Interviewer: The target is the bacterial small ribosomal subunit protein uS8, a protein that binds 16S ribosomal RNA; its sequence, which may be one domain of it, is: MYIDLLTKIKNAQAVGKKVLKTRFSRIDKTIADILVRQEFIESTEIKGRPSKRFIFINLRGNRDIEACEFISKPSVHQYAGYKELRSVKGGHGTLIVSTPKGIMTAVEAKREKVGGELLFKIW
The starting binder is a nanobody of 117 residues, and both chains are numbered straight through from the first residue shown: QVQLVESGGGLVQSGDSLRLSCTASGRISSFAVMGWYRQAPGKRRELVADIFKSGSIDYADSVKGRFTISRDNTKDTVYLQMNSLKPEDTAVYYCNAWRFIGNQNYWGKGTQVTVSS

Modelled complex:
């Protein structure tokens, strides 16, 4: 689940690691791609045998993850309409939303006029 | 409910090329991943190529350099260009679409590709 991925990235950046290797999943890769676009990590690469794939994450982004706030959990899902989406702490953090048009930031979701499931905040 | 329709399969000779198409009944931009899998007789279905909405692509090692996956969101279609075909590429090729919400997979009915020596 992507909660473990975010924790691993934050911990790896905190100790100055350059690369993180984690087991592949489509969920984790999708979240990692958003982190690349949001400049929290530099890039990702999928490697390994067909039966045992990994994501290699190049951790040098323009900004490190300082904190994560997980909003939706496996047992409790939180949703908001696009009119209810708001700026995160005066623009400090990034809120990630899972929408019918795909996973995006709250700023992007408001622009696209779609609501969705609130996944996490990251700054 | 999303329907995926593959086309472009057929019988070809070793060294030939084929282009597979997969057209979705809905917007492919809503899927985080579109891809191609294949299953030869007596074998497990295996990844051929995935294309992520970000543009990131994952190829199976056996097809890398010979196959190219692409997507056209305006036509809601995913393509697989298969060059330098080999008899070992003989399989039923299935289109796959994956949606992050609900961790949902959608599969086409498959199209047969047969490569004779």
Where do the two meet?

Designer: In the starting model, the target's Arg26 is the busiest point. The binder's Asp50 forms a salt bridge with it, Tyr37, Asn96 and Asn105 hydrogen-bond to it, and Val33 and Trp98 lie against it. The CDR2 loop also reaches the target's Phe24, Lys29, Asp33, Ile46 and Arg53. From CDR3, the binder's Phe100 sits among the target's Tyr2, Ile27, Thr30, Ile31, Ile103 and Leu119. All of this, structures and binding effects alike, is estimated by computer modelling, and no experiment has tested it.

Interviewer: Take F52V/S56F/N96R, two mutations in CDR2 and one in CDR3. If the binder carried all three, would its binding to the target get stronger?

Designer: No, it is predicted to weaken greatly, so the template stays as it is. Phe52 touches the target's Phe24, Lys29 and Ile46, Ser56 hydrogen-bonds to Lys29, and Asn96 hydrogen-bonds to Arg26. The mutant gets no dependable placement on the target. One likely problem is that N96R sets a positive charge near the target's Arg26, but the three mutations can't be separated.

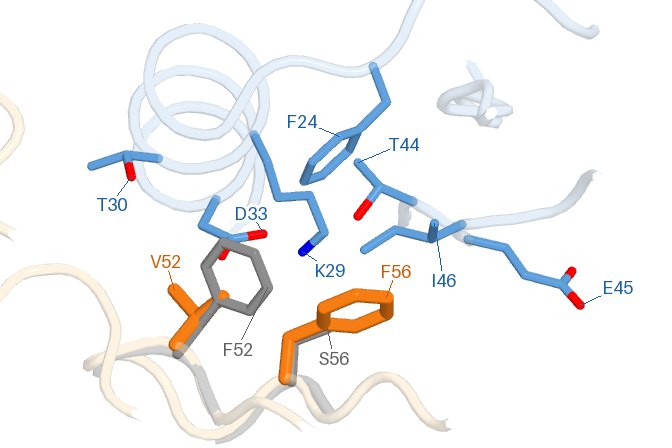
F52V and S56F laid onto the earlier design's pose, near the target's Phe24, Lys29, Asp33 and Ile46, with the old side chains gray, the new ones orange and the target's residues blue. Each close-up shows one of several predicted models, with close polar atoms joined by dashes; the discussion ignores those that don't recur across predictions.

Interviewer: Next, V33F alone, in CDR1. Up, down or flat: binding after this mutation?

Designer: Down, and by a wide margin in the predictions; the template is kept. Val33 rests against the target's Arg26. With phenylalanine there, the modelled complex is no longer reliable. The old contact doesn't say why, so I leave the cause open.

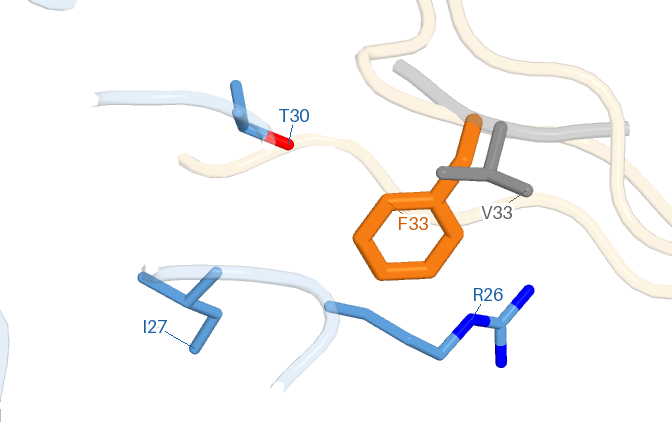
V33F, shown with the target's Arg26, Ile27 and Thr30.

Interviewer: Suppose F52P were present in CDR2. Would this binder become a poorer binder of the target?

Designer: Yes, a far poorer one by prediction, and the template doesn't change. Phe52 lies against the target's Phe24, Lys29 and Ile46, and the proline mutant has no trustworthy pose. Proline has no aromatic ring to offer those neighbours, which probably matters. This mutation is alone, so the predicted loss belongs to position 52.

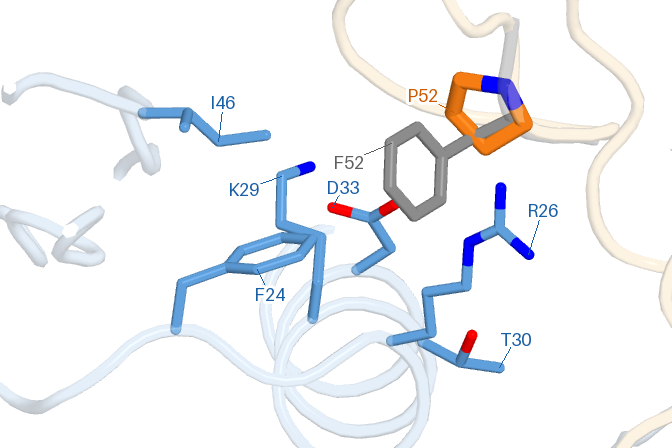
F52P laid onto the earlier design's pose, near the target's Phe24, Lys29 and Ile46.

Interviewer: Characterise the effect of F52I/D58E/Y59E, all in CDR2, on binding to the target.

Designer: Unfavourable: predicted binding suffers badly, and the template stands. Phe52 has the contacts just described. Asp58 touches the target's Ile46 and forms a salt bridge with its Arg53, while Tyr59 makes only slight contact with Arg53. The model can't place the mutant with any certainty. Isoleucine is greasy but lacks the ring, a plausible weakness, though any of the three mutations could be to blame.

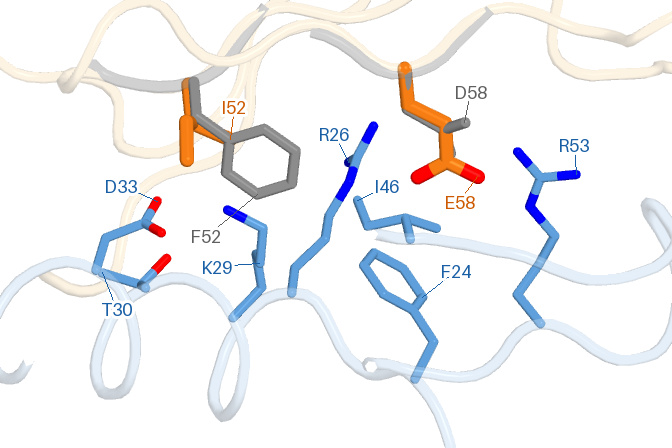
F52I and D58E laid onto the earlier design's pose, near the target's Phe24, Lys29, Ile46 and Arg53.

Interviewer: Consider S30W/D58E/W98Y, one mutation in each CDR. Does the set raise, lower or preserve binding to the target?

Designer: It lowers it sharply, according to the predictions, so nothing is carried forward. Ser30 just reaches the target's Pro100, Asp58 pairs with Arg53, and Trp98 covers Arg26 and Ile27. No convincing pose remains. Tyrosine is smaller than tryptophan and may cover less of Arg26 and Ile27, but the mutations arrive together and none can be singled out.

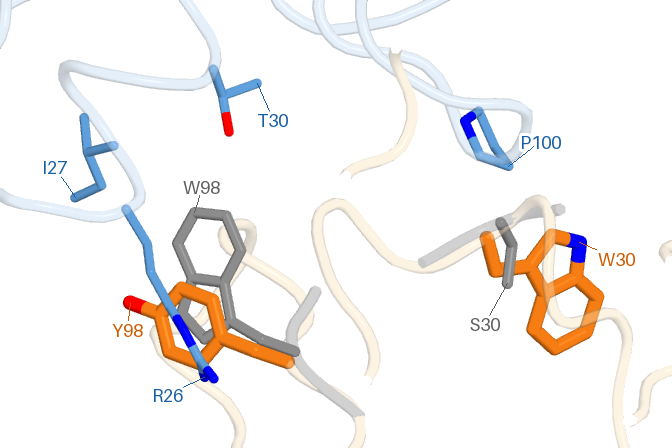
S30W and W98Y laid onto the earlier design's pose, near the target's Arg26, Ile27, Thr30 and Pro100.

Interviewer: Now S29N/F100Y/N105H, the first in CDR1 and the others in CDR3. Would binding get stronger?

Designer: No, much weaker is the expectation, and the template remains. Ser29 has only a light touch on the target's Lys101. Phe100 is surrounded mostly by greasy target residues, and Asn105 hydrogen-bonds to Arg26. The mutant's position on the target is unresolved. F100Y brings a polar hydroxyl into that greasy setting, which may be costly, but this trial can't isolate it.

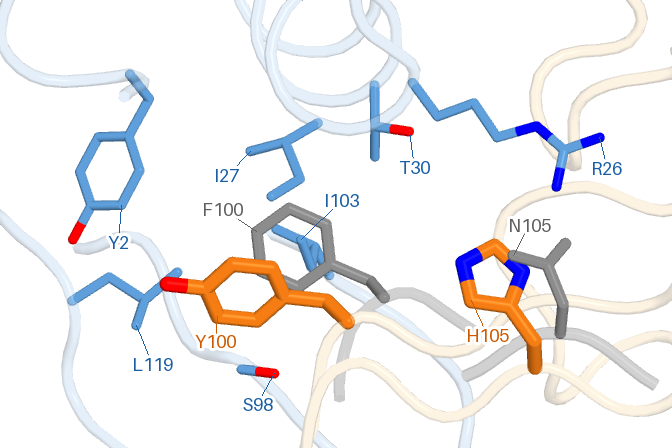
F100Y and N105H, shown with the target's Tyr2, Arg26, Ile27, Ile103 and Leu119.

Interviewer: S29E/S30R/F52L changes two CDR1 serines and the CDR2 phenylalanine. Up, down or flat?

Designer: Down, with a large predicted loss; the template is unchanged. The two serines make only marginal contact, with the target's Lys101 and Pro100, whereas Phe52 has a real footing on Phe24, Lys29 and Ile46. The modelled interface doesn't hold together well enough to read. Leucine, like the other replacements tried so far at position 52, has no ring, though the serine mutations may share the blame.

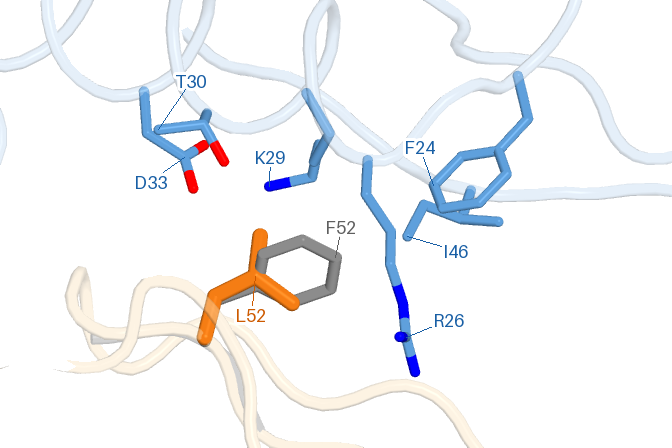
F52L laid onto the earlier design's pose, near the target's Phe24, Lys29 and Ile46.

Interviewer: Suppose V33Q/W98F/F100I were present, in CDR1 and CDR3. A poorer binder?

Designer: Yes, a far poorer one as modelled, so the template carries on. Val33 and Trp98 both lie against the target's Arg26, Trp98 also meets Ile27, and Phe100 fills the greasy area around Ile103 and Leu119. The mutant has no believable pose. Two of the mutations shrink aromatic side chains, which probably costs hydrophobic contact, but the shares of the loss are unknown.

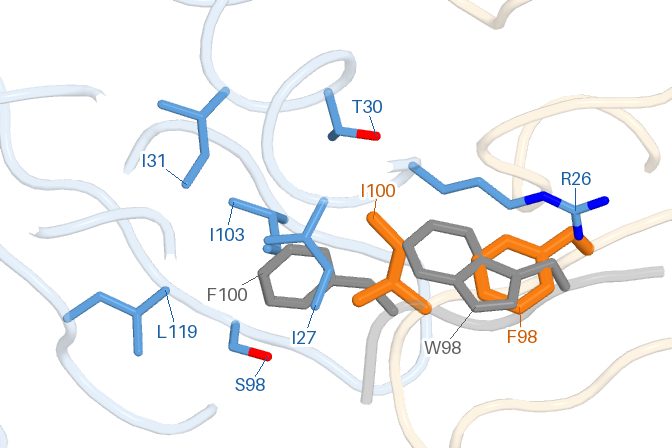
W98F and F100I, shown with the target's Arg26, Ile27, Thr30, Ile103 and Leu119.

Interviewer: Characterise the effect of N103G, a single mutation in CDR3.

Designer: Unfavourable, and strongly so in the predictions; the template is retained. That is striking, because Asn103 only grazes the target's Ile27, yet the mutant loses any dependable placement. The lost contact looks too small to explain this. Glycine is the most flexible residue, so a looser CDR3 is one possible reason.

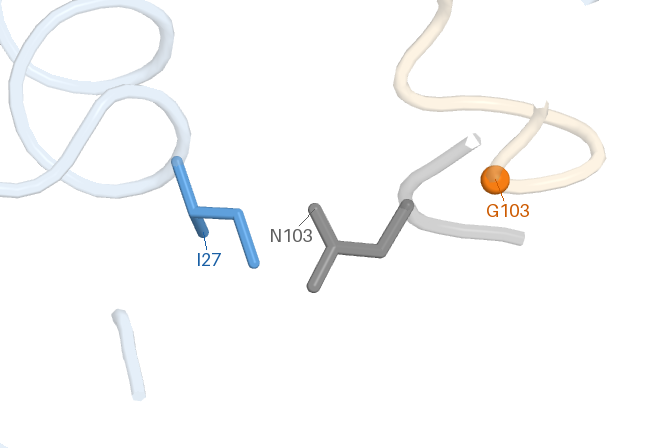
N103G laid onto the earlier design's pose, near the target's Ile27.

Interviewer: Consider D50F/S54H/N105E, two mutations in CDR2 and one in CDR3. Raise, lower or preserve?

Designer: It lowers predicted binding by a lot, and the template stays put. Asp50 forms a salt bridge with the target's Arg26, Ser54 hydrogen-bonds to Asp33, and Asn105 hydrogen-bonds to Arg26. The model offers no pose worth trusting. D50F removes a negative charge that faces an arginine, a likely handicap, but the other two mutations cloud the verdict.

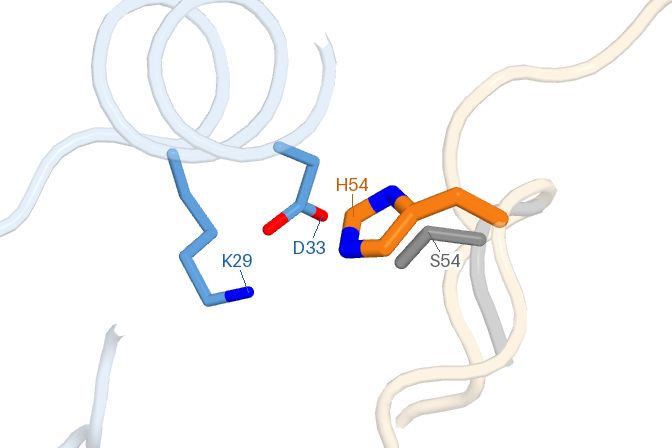
S54H laid onto the earlier design's pose, near the target's Lys29 and Asp33.

Interviewer: At the same position, D50E on its own. Would binding get stronger?

Designer: Yes, it is predicted to get stronger, and D50E becomes part of the template. Asp50 pairs with the target's Arg26 alone; Glu50 forms salt bridges with both Arg26 and Arg53. Glutamate keeps the negative charge on a longer side chain, which probably lets it serve both arginines.

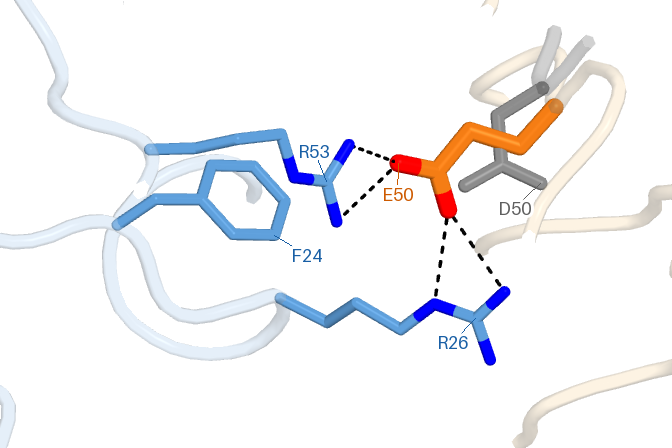
D50E, shown with the target's Phe24, Arg26 and Arg53.

Interviewer: On that new template, A32D in CDR1. Up, down or flat?

Designer: Up, in the predictions, and the mutation is carried forward. Ala32 scarcely meets the target's Thr30. Asp32 sits against Thr30 and Gly102, and its side chain hydrogen-bonds to the backbone of Ile103. Nearby, the binder's Ser30 gains a backbone-to-backbone hydrogen bond with Gly102. Phe100 gives up its contacts with the target's Tyr2, Thr30 and Ile31, so there is a price. The likely benefit is that aspartate can hydrogen-bond through its side chain, where alanine can't.

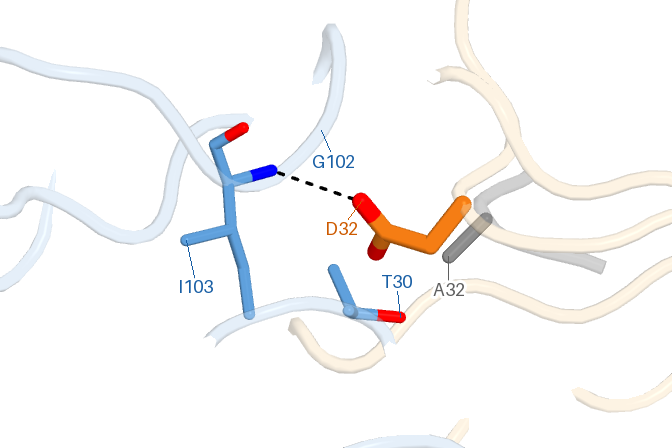
A32D, shown with the target's Thr30, Gly102 and Ile103.

Interviewer: Suppose that aspartate were replaced by threonine, D32T. Would the binder become a poorer one?

Designer: Yes, much poorer by prediction, so Asp32 stays in the template. Thr32 still touches the target's Thr30 but loses Gly102 and the hydrogen bond to the backbone of Ile103. The binder's Ser30 also loses its contact with Lys101 and its hydrogen bond with Gly102. Threonine is shorter and uncharged, which may be why it can't stand in for aspartate. Still, the original alanine lacked most of these contacts too, so they may not account for the whole drop.

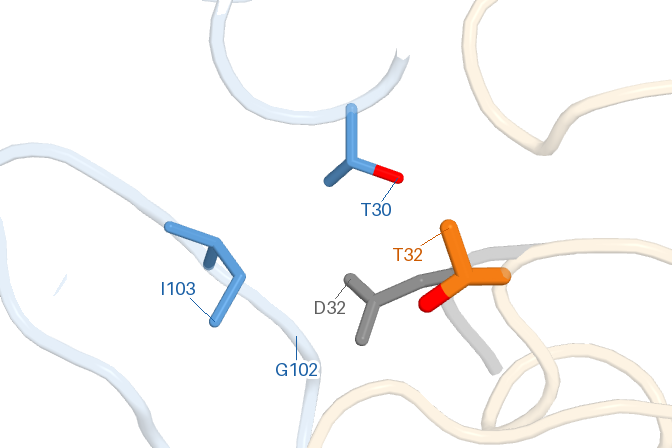
D32T, shown with the target's Thr30, Gly102 and Ile103.

Interviewer: Back to CDR2: characterise the effect of D58Y.

Designer: Neutral: predicted binding is about unaltered, and the template keeps Asp58. Asp58 touches the target's Ile46 and forms a salt bridge with Arg53. Tyr58 gives up the salt bridge but spreads over Ile46, Pro50 and Arg53, and its side chain hydrogen-bonds to the backbone of Gly48. Elsewhere, Phe100 regains Tyr2, Thr30 and Ile31, while the hydrogen bonds from Ser30 to Gly102 and from Ser56 to Asp33 disappear. The larger aromatic surface probably makes up for the lost charge.

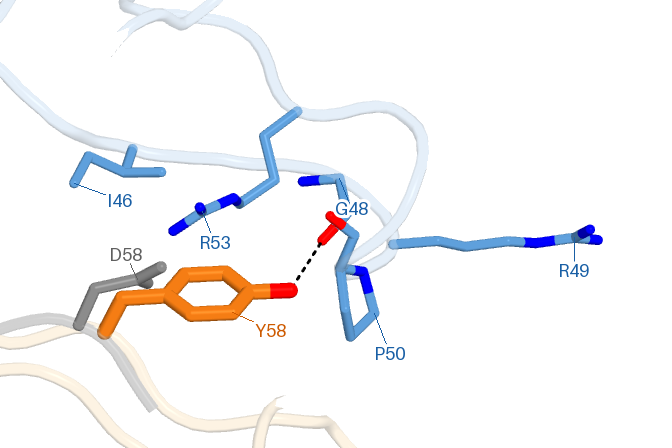
D58Y, shown with the target's Ile46, Gly48, Pro50 and Arg53.

Interviewer: Consider V33F/F52Y/D58N together, one mutation in CDR1 and two in CDR2. Raise, lower or preserve?

Designer: Together they raise predicted binding, and all three join the template. Phe33 still lies against the target's Arg26. Tyr52 keeps Phe24 and Lys29 but not Ile46. Asn58 keeps Ile46 and drops the salt bridge with Arg53. Glu50 now pairs with Arg53 only, and Ser56 loses Asp33. In return, the binder's Arg99 reaches Pro100 and Phe100 reaches Ser98. That tally doesn't clearly explain the gain, and no single mutation can claim it. V33F alone looked very poor on the starting design, so its effect seems to depend on the surrounding sequence.

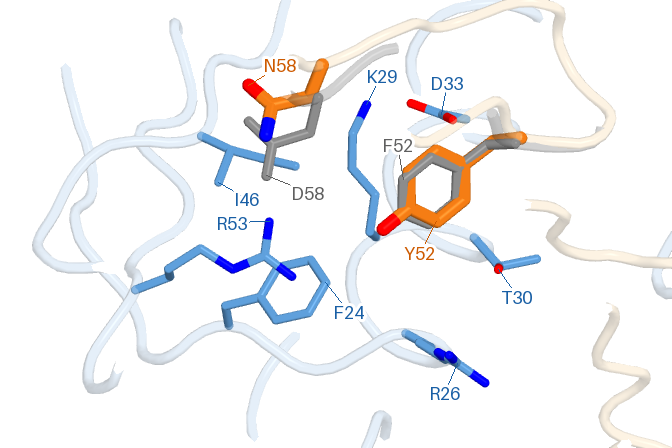
V33F/F52Y/D58N with the F52Y and D58N side chains in view, near the target's Phe24, Lys29, Ile46 and Arg53.

Interviewer: M34V/E50D/F100L touches all three CDRs. Would binding get stronger?

Designer: No, it is predicted to become far weaker, and the template holds. Met34 has no steady contact with the target, Glu50 pairs with Arg53, and Phe100 meets Ile27, Ser98, Ile103 and Leu119. The mutant can't be placed reliably. Leucine lacks the ring of Phe100, one plausible cause, but shortening Glu50 could matter as well.

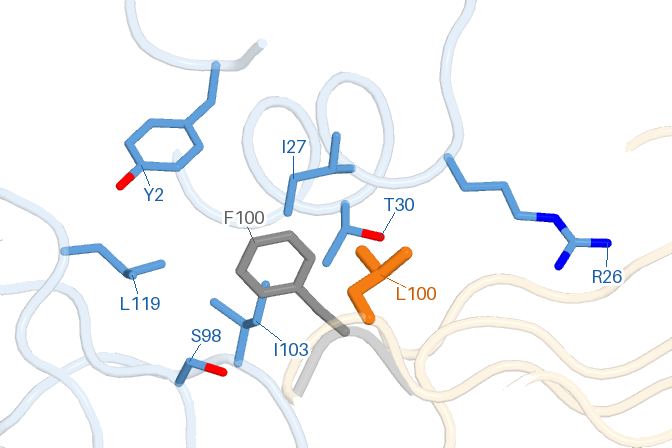
F100L laid onto the earlier design's pose, near the target's Ile27, Ser98, Ile103 and Leu119.

Interviewer: Then R99G in CDR3. Up, down or flat?

Designer: Down, by a large predicted margin, so Arg99 remains in the template. Arg99 lies against the target's Pro100, and Gly99 has no lasting contact at all. The binder's Ser30 also lets go of Lys101 and Gly102, while Lys53 picks up Gly102. Glycine has no side chain with which to cover the proline, which probably contributes.

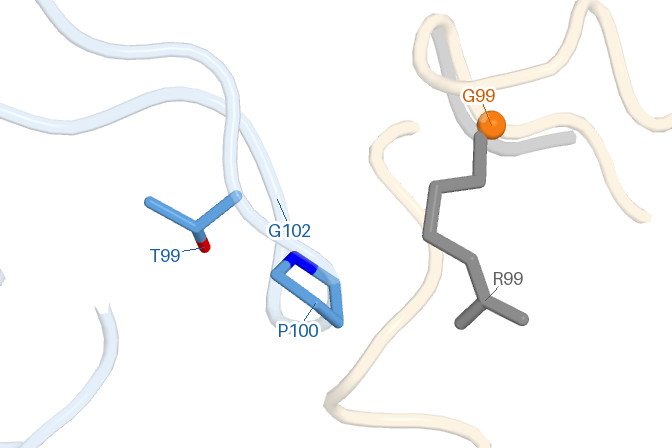
R99G, shown with the target's Thr99, Pro100 and Gly102.

Interviewer: Suppose Y52W were present in CDR2. A poorer binder of the target?

Designer: Yes, a poorer one in the predictions, though the drop is smaller than for R99G; Tyr52 stays. Trp52 keeps the target's Phe24 and Lys29 and adds Arg26, and Phe100 regains Tyr2, Thr30 and Ile31. Against that, Ser30 loses Lys101 and its hydrogen bond with Gly102, and Asp32 loses Gly102. Tryptophan's extra bulk may shift the neighbouring loops, so more contact at one position doesn't mean a better interface.

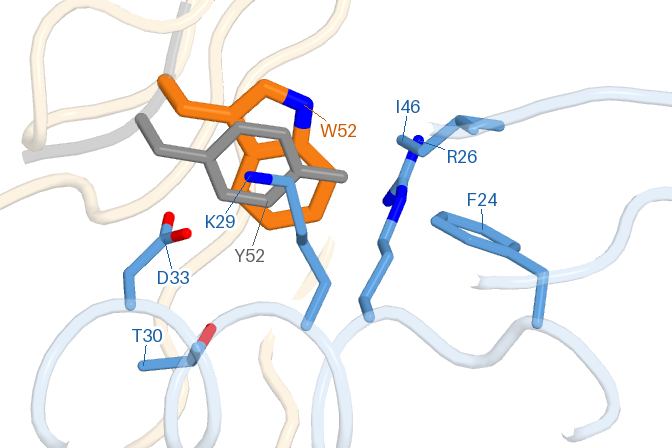
Y52W, shown with the target's Phe24, Arg26, Lys29 and Ile46.

Interviewer: Which design comes out on top, and how does it compare with the start?

Designer: The best is the template carrying A32D/V33F/D50E/F52Y/D58N. It is predicted to bind far more strongly than the starting design, and its modelled interface is well defined. Its sequence is: QVQLVESGGGLVQSGDSLRLSCTASGRISSFDFMGWYRQAPGKRRELVAEIYKSGSINYADSVKGRFTISRDNTKDTVYLQMNSLKPEDTAVYYCNAWRFIGNQNYWGKGTQVTVSS

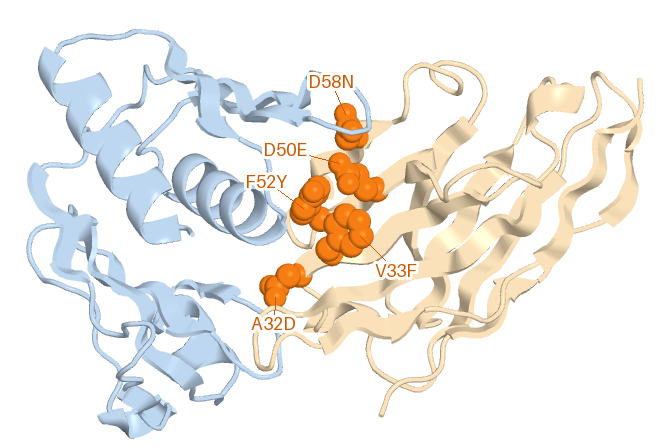
The whole final complex, with the target pale blue, the binder pale orange and the side chains that differ from the start as orange spheres.

Interviewer: So what does this target want from a binder?

Designer: The predictions favor a negative charge at position 50 to meet the target's arginines, with glutamate better than aspartate when that swap is tested alone. They favor aspartate at 32, beside the target's Thr30, Gly102 and Ile103; threonine is a poor substitute.

Position 52, facing the target's Phe24 and Lys29, seems to want a mid-sized aromatic. Phenylalanine and tyrosine both appear in good designs, tryptophan is worse, and proline is much worse. Valine, isoleucine and leucine appear only in failing combinations, so the case against them is weaker. Position 58 is more tolerant: tyrosine matches aspartate, and asparagine belongs to a successful set.

In CDR3, keep Arg99 against the target's Pro100, and keep Asn103 even though its contact is slight; glycine at either one is predicted to be very costly. Phe100 and Trp98 supply aromatic surface for the target's greasy patch and Arg26. Every set that replaces them fails, but always alongside other mutations, so that advice is provisional.

Finally, avoid judging a mutation apart from its background. Phenylalanine at 33 fares badly alone in the starting design, yet it is part of the best one.